A nanobody against the ribonuclease VapC

The surface this nanobody covers on VapC, a ribonuclease from Actinomycetes, is made of helices and adjoining loops, where aromatic and small nonpolar side chains lie among charged ones. Every structure and binding outcome here comes from computation rather than measurement.

Target sequence: MIVVGDTSGLVAAFNPADEEHSRARAVLQEAALTVLSPLVLLEIEHVTTRNINRDAAYAVNDWLLAQERGGRIAIAEVTAEVLRVARQVQRRYAALKLDLTDATNVALAERYETADILTLDRRDFRAVAPLTAHDAFRVLPDDF

Starting nanobody: EVQLVESGGGLVQAGGSLRLSCVASGITSGMDYMAWYRQPPGNERDWVATIYGERKAYADSVKGRFTVSRDNAKNTLYLQMNSLEPEDTATYYCWDLETDIWGQGTLVTVSS

This is the structural model for those sequences.
Amino acid sequence: MIVVGDTSGLVAAFNPADEEHSRARAVLQEAALTVLSPLVLLEIEHVTTRNINRDAAYAVNDWLLAQERGGRIAIAEVTAEVLRVARQVQRRYAALKLDLTDATNVALAERYETADILTLDRRDFRAVAPLTAHDAFRVLPDDF
Amino acid sequence: EVQLVESGGGLVQAGGSLRLSCVASGITSGMDYMAWYRQPPGNERDWVATIYGERKAYADSVKGRFTVSRDNAKNTLYLQMNSLEPEDTATYYCWDLETDIWGQGTLVTVSS
């Protein structure tokens, strides 16, 4: 399966002290490819810096780039075209007040033809319809 | 299968030093991103140090006193602990990101 990785799910997968660690990590182990946007990468750095420190965040960044070279992770291009799709999602679901990172994940899910999202922040992805032909997002790890 | 086995713990007086070892078996590659955690008695596991390639990171409480290193030929991760304080008393664990495996831990007790 191809999975779009959101910040909360990926941070949990990389932090073995996280209560959700084992469940989030299982998603990465099952995925043939994990896709993340540069926006998610920036958020991972911010969260890791706040929760641990900057040097730990740099180590995570370097590891993620090595996984991209190995083909298990894709760091997606986020062009103006992708961002225009993300803005359409934000306008369609204005009441949810989706941030640009979440809306970009919806756009990337369409681009990679998947409904699988790795996230711990499930409310928004339960309310948003995929832009693909899928009926609903599969919000992992909960929907395993 | 991968196993991680910590050793080198023991009883030491405040101000003393210990070197912990974490020996990996079963993996010949993929132990690039490794970390030390510690669990004080009755508390949760706290991050201590991370190593990935040449990059090392330390918790603020141990910076300047602890050094993480590795010997790839021996598949061994080290934690050199200097200027030990009673607050460093904990079970110390190593962890590998690729395999998501913990060792069984080694107890460090700092007296006085």

Residues are numbered sequentially along each chain, without an antibody numbering scheme. All substitutions are in the binder, and each round is compared with the parent sequence, the best design so far.

Round 1. What does p.Asp100Glu do in CDR3?

Result: It ranks far worse. Binder Asp100 hydrogen-bonds to target His21 and rests against His21 and Arg25, whereas the variant cannot be placed reliably. Glutamate keeps the charge, so its extra length may be the difficulty.

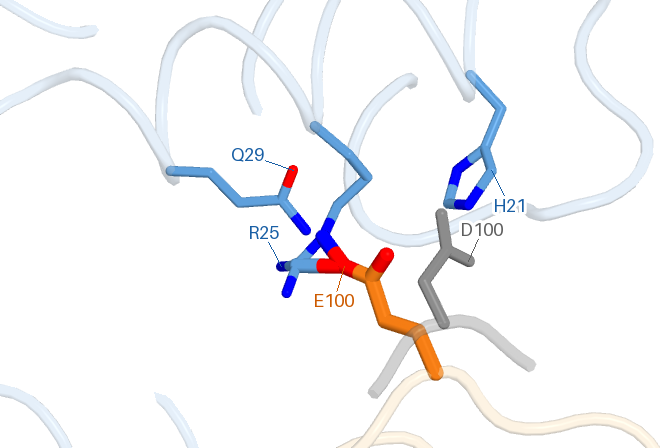
p.Asp100Glu near target His21, Arg25 and Gln29, with the old side chain gray, the new one orange and target residues blue. Here and below, any dashes link polar atoms that lie close in one sampled model; the text counts only contacts that most of the models share.

Round 2. How does p.Leu97Met, also in CDR3, fare?

Result: It is predicted to boost binding and joins the parent sequence. Like leucine, methionine lies against target Phe14 and Trp63, with a backbone hydrogen bond to Arg25. The unchanged contacts do not explain the gain, though a flexible chain may fit the rings better.

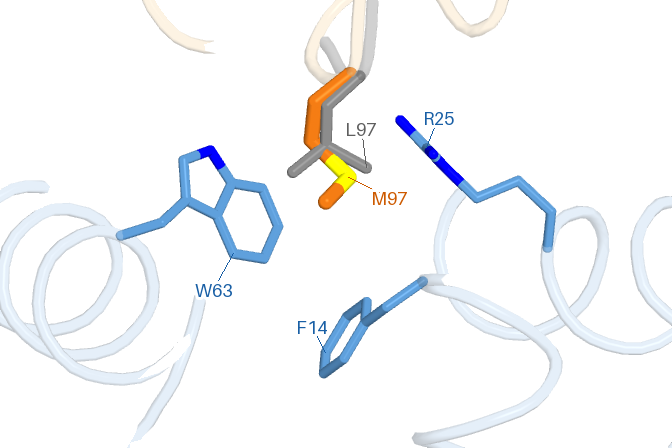
p.Leu97Met with target Phe14, Arg25 and Trp63.

Round 3. What follows from p.Arg55Ser in CDR2 together with p.Asp100Asn?

Result: The pair ranks worse. Binder Arg55 touches target Tyr58 and Ala59 and forms a salt bridge with Asp62; serine offers only a hydrogen bond to Asp62. Binder Asn100 keeps aspartate's contacts but lacks its charge beside target Arg25. Either change could be responsible.

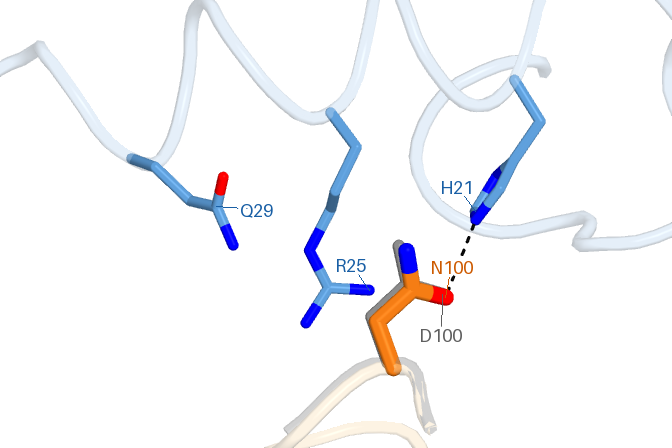
p.Asp100Asn with target His21, Arg25 and Gln29.

Round 4. How do p.Tyr33Phe in CDR1 and p.Glu98Pro in CDR3 do together?

Result: They come out far behind in the prediction, with no dependable binding arrangement. In the parent, Tyr33 covers target Ala59, Val60 and Trp63, while Glu98 makes a backbone hydrogen bond to target Arg25 and a salt bridge with Arg72. Proline removes a charge and constrains the loop, a plausible cause that this pairing cannot isolate.

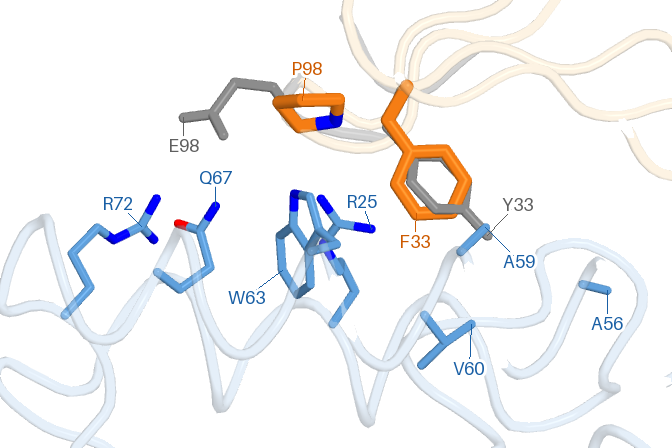
p.Tyr33Phe and p.Glu98Pro with target residues including Arg25, Trp63 and Arg72.

Round 5. What about p.Tyr33His with p.Arg55Met?

Result: This design ranks far worse. Binder His33 keeps target Trp63 but loses Ala59 and Val60, and binder Met55 only grazes target Tyr58 and Asp62. Binder Ala57 also leaves target Ala56. A new salt bridge from binder Lys63 to target Asp55 apparently cannot make up for the thinner packing.

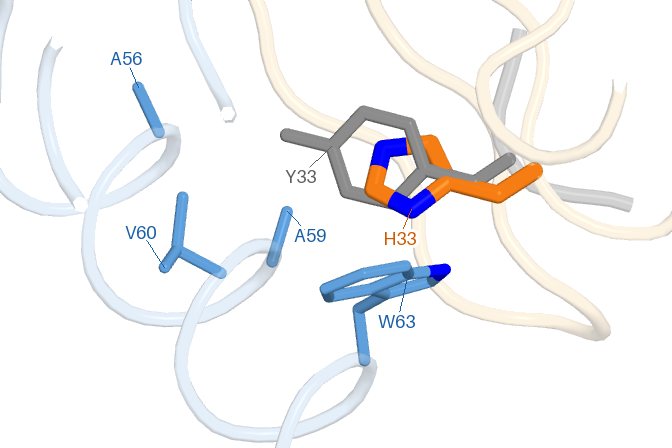
p.Tyr33His with target Ala56, Ala59, Val60 and Trp63.

Round 6. How does p.Arg55Lys compare?

Result: It is predicted to diminish binding greatly. Lysine retains the salt bridge with target Asp62 but gives up arginine's contact with Tyr58 and Ala59, suggesting that charge alone is not enough here.

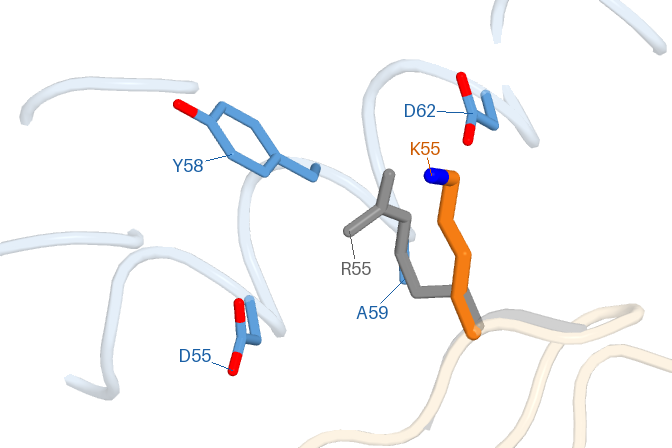
p.Arg55Lys with target Asp55, Tyr58, Ala59 and Asp62.

Round 7. What happens with p.Ala57Leu in CDR2?

Result: The variant ranks far worse. Leucine meets the same target residues as alanine, Asp55 and Ala56. Binder Tyr52 gains target Ala59, but binder Tyr33 loses target Val60, and framework Trp47 loses target Asn53 and Ala56. The branched chain may shift its neighbors without adding a useful interaction itself.

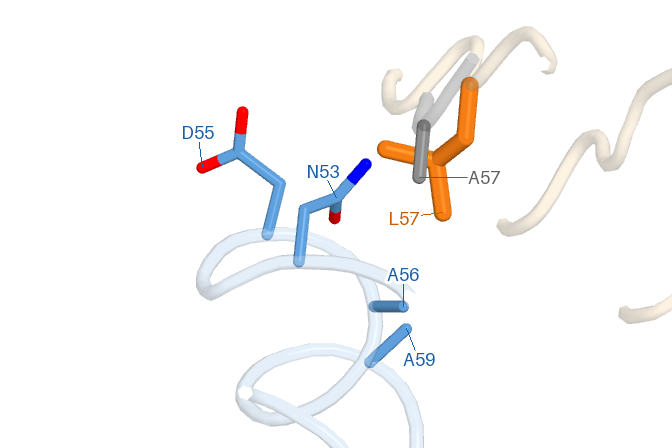
p.Ala57Leu with target Asn53, Asp55, Ala56 and Ala59.

Round 8. Where does p.Tyr33Trp with p.Arg55Met rank?

Result: It ranks worse. Binder Trp33 touches target Val60 and Trp63 but misses Ala59. Binder Met55 reaches that alanine but cannot form a salt bridge, and binder Ala57 again loses target Ala56. The setback is milder than with His33 in round 5, perhaps because the larger ring preserves more packing.

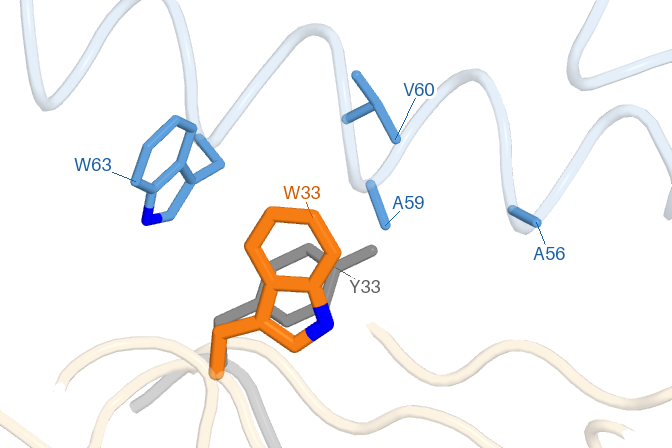
p.Tyr33Trp with target Ala56, Ala59, Val60 and Trp63.

Round 9. What comes of combining p.Tyr33Phe and p.Asp100Glu?

Result: The combination falls far behind in the prediction. No trustworthy complex emerges to compare with the parent's contacts at target Trp63, His21 and Arg25. Glu100 alone did the same in round 1, so little can be inferred about Phe33.

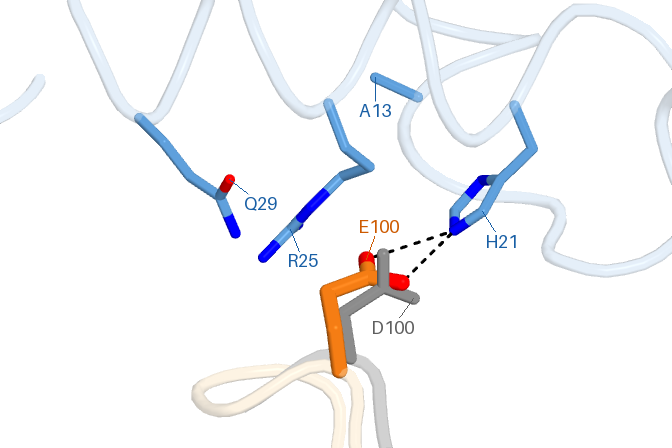
p.Asp100Glu with target Ala13, His21, Arg25 and Gln29.

Round 10. How do p.Ala57Tyr and p.Met97Asp fare together?

Result: They come out ahead in the prediction, and both enter the parent sequence. Binder Tyr57 trades alanine's contact with target Ala56 for a span across Asp55, Tyr58 and Ala59, and hydrogen-bonds to Asp62. Binder Asp97 gives up target Phe14 but keeps the backbone bond to Arg25, adding a salt bridge there and a hydrogen bond to Trp63.

Among other shifts, binder Tyr33 leaves target Val60 and hydrogen-bonds to the backbone of Ala59, which binder Thr50 now touches. Both new side chains find polar partners, so neither can take sole credit.

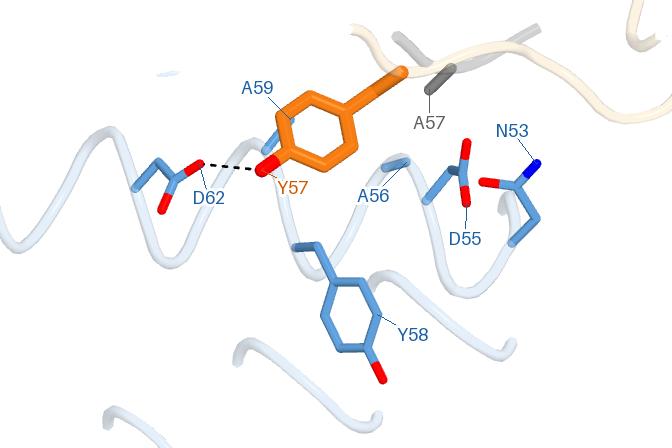
p.Ala57Tyr with target residues including Asp55, Tyr58, Ala59 and Asp62.

Round 11. What is the effect of p.Tyr57Trp?

Result: It ranks far worse, and its placement on the target is uncertain. Tryptophan is bulkier and lacks the hydroxyl, so it may be unable to copy tyrosine's fit along the helix and bond to target Asp62.

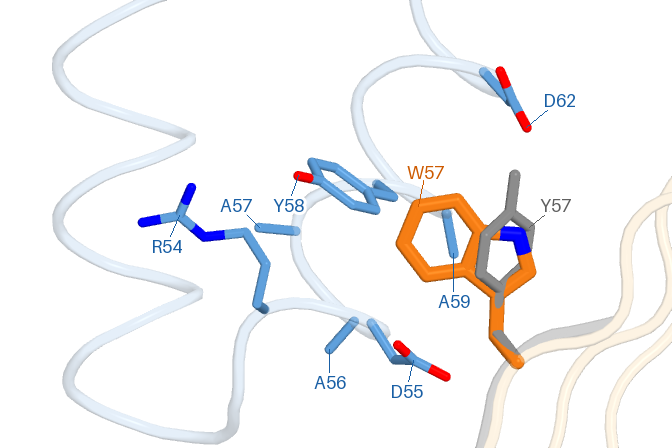
p.Tyr57Trp laid onto the earlier design's pose, with target residues including Asp55, Tyr58, Ala59 and Asp62.

Round 12. What does p.Arg55Asn do?

Result: It ranks better and is carried forward. In this parent, Arg55 contacts only target Asp62, and asparagine replaces that salt bridge with a hydrogen bond. Binder Tyr33 and Tyr57 now both press against Asp62, and Tyr33 also reaches target Phe14. With Tyr57 present, a shorter side chain may let the rings settle closer.

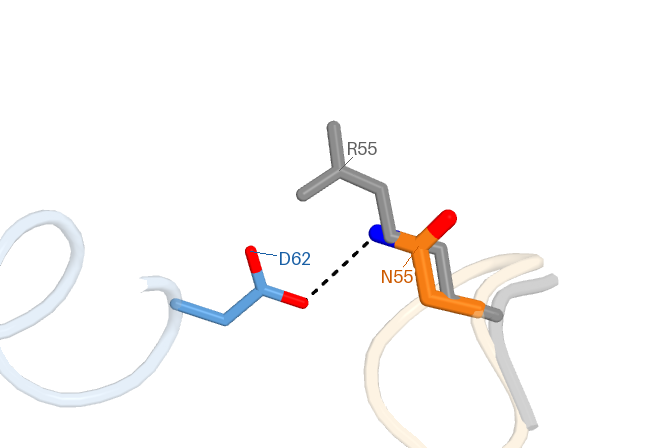
p.Arg55Asn with target Asp62.

Round 13. How does p.Tyr57Met perform?

Result: Predicted binding diminishes sharply. Methionine still lies on target Asp55, Tyr58 and Ala59 but loses both packing and hydrogen bonding with Asp62, while binder Tyr33 loses target Phe14. Reaching Asp62 seems central to tyrosine's value here.

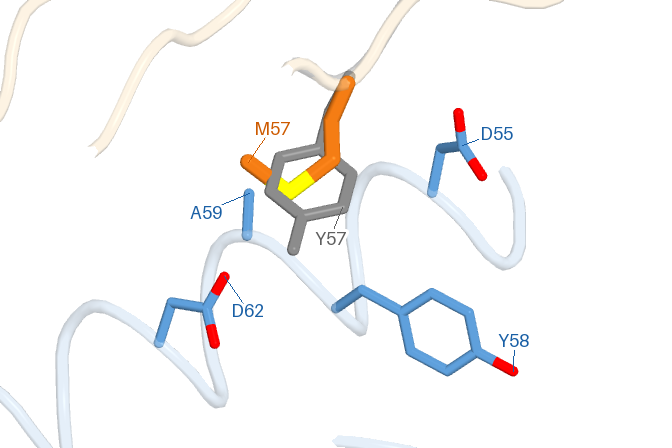
p.Tyr57Met with target Asp55, Tyr58, Ala59 and Asp62.

Round 14. What follows from p.Tyr33Val?

Result: It ranks far worse, yielding no reliable complex. Valine is probably too short to replace a ring that spans target Phe14, Asp62 and Trp63 and bonds to the Ala59 backbone.

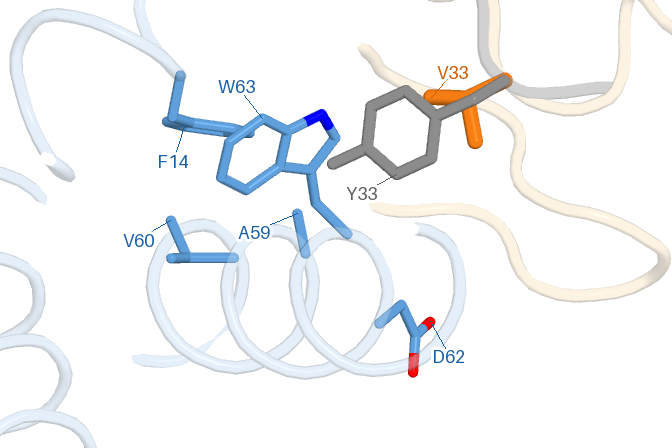
p.Tyr33Val laid onto the earlier design's pose, with target residues including Phe14, Ala59, Asp62 and Trp63.

Round 15. And p.Tyr33Phe on its own?

Result: It ranks about level, and the parent keeps Tyr33. Phenylalanine stays against target Asp62 and Trp63 but loses Phe14 and the bond to Ala59. Binder Thr50 also loses target Ala59, while binder Asn55 loses its bond to target Asp62 and Tyr57 its packing there. These losses cost surprisingly little, suggesting that the ring matters more than its hydroxyl.

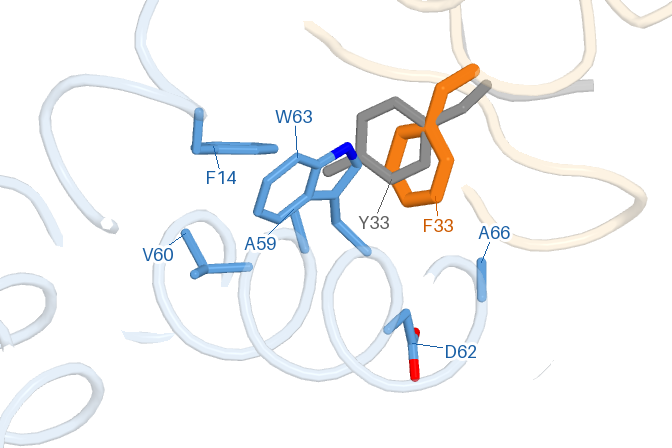
p.Tyr33Phe with target residues including Phe14, Ala59, Asp62 and Trp63.

Round 16. How do p.Tyr52Glu and p.Tyr57His, both in CDR2, compare?

Result: They come out far behind in the prediction, without a credible docked arrangement. Binder Tyr52 rests on target Asp62 and Ala66, so glutamate could bring like charges together. Histidine may also fall short of Tyr57's reach to Asp62. The two effects cannot be separated.

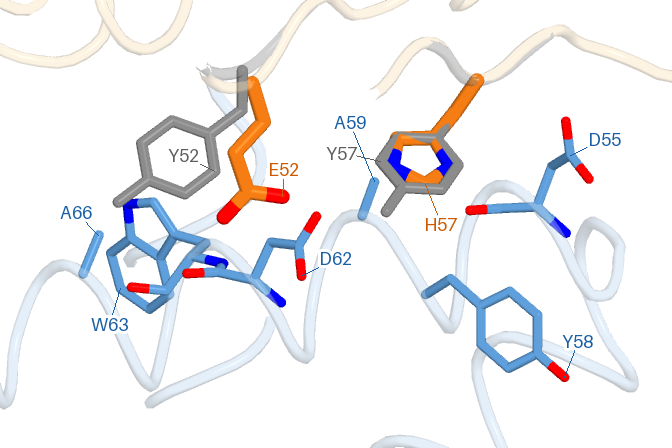
p.Tyr52Glu and p.Tyr57His laid onto the earlier design's pose, with target residues including Tyr58, Asp62 and Ala66.

The best design overall is that of round 12, carrying p.Arg55Asn, p.Ala57Tyr and p.Leu97Asp relative to the start. It ranks far better than the starting nanobody, and its interface is predicted with confidence.

Final sequence: EVQLVESGGGLVQAGGSLRLSCVASGITSGMDYMAWYRQPPGNERDWVATIYGENKYYADSVKGRFTVSRDNAKNTLYLQMNSLEPEDTATYYCWDDETDIWGQGTLVTVSS

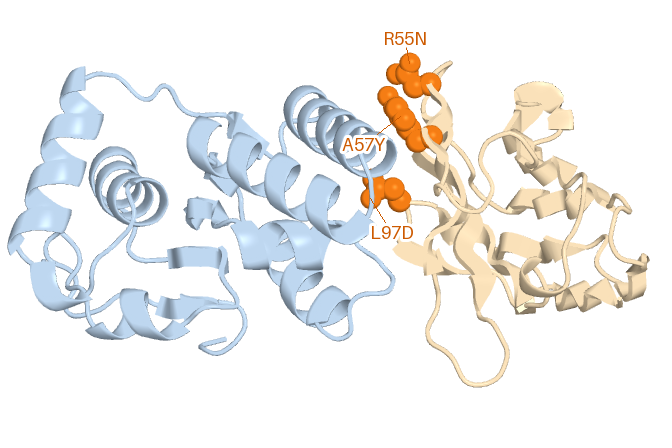
The whole final complex, with the target pale blue, the binder pale orange and side chains that differ from the start as orange spheres.

Along the target helix bearing Ala59, Asp62 and Trp63, the predictions favor aromatic packing combined with hydrogen bonds. Binder position 57 does best with tyrosine reaching target Asp62, and binder position 33 with tyrosine or phenylalanine against target Trp63. Once Tyr57 is present, short, neutral asparagine is preferred to arginine at binder position 55.

Near target His21 and Arg25, they favor short acidic side chains: binder Asp100 and Asp97, the latter tested only alongside Tyr57. Framework Tyr37 and Trp102 and CDR3 Trp95 cover target Pro16, and framework Trp47 covers target Ile52 and Ala56, though these positions were never varied.

The predictions argue against glutamate at binder position 100, valine at 33, lysine at 55, and leucine, methionine or tryptophan at 57. Proline at 98 and glutamate at 52 are suspect, but appear only in paired substitutions. On this surface, keeping a charge or a nonpolar character appears insufficient unless the side chain's length and shape also fit.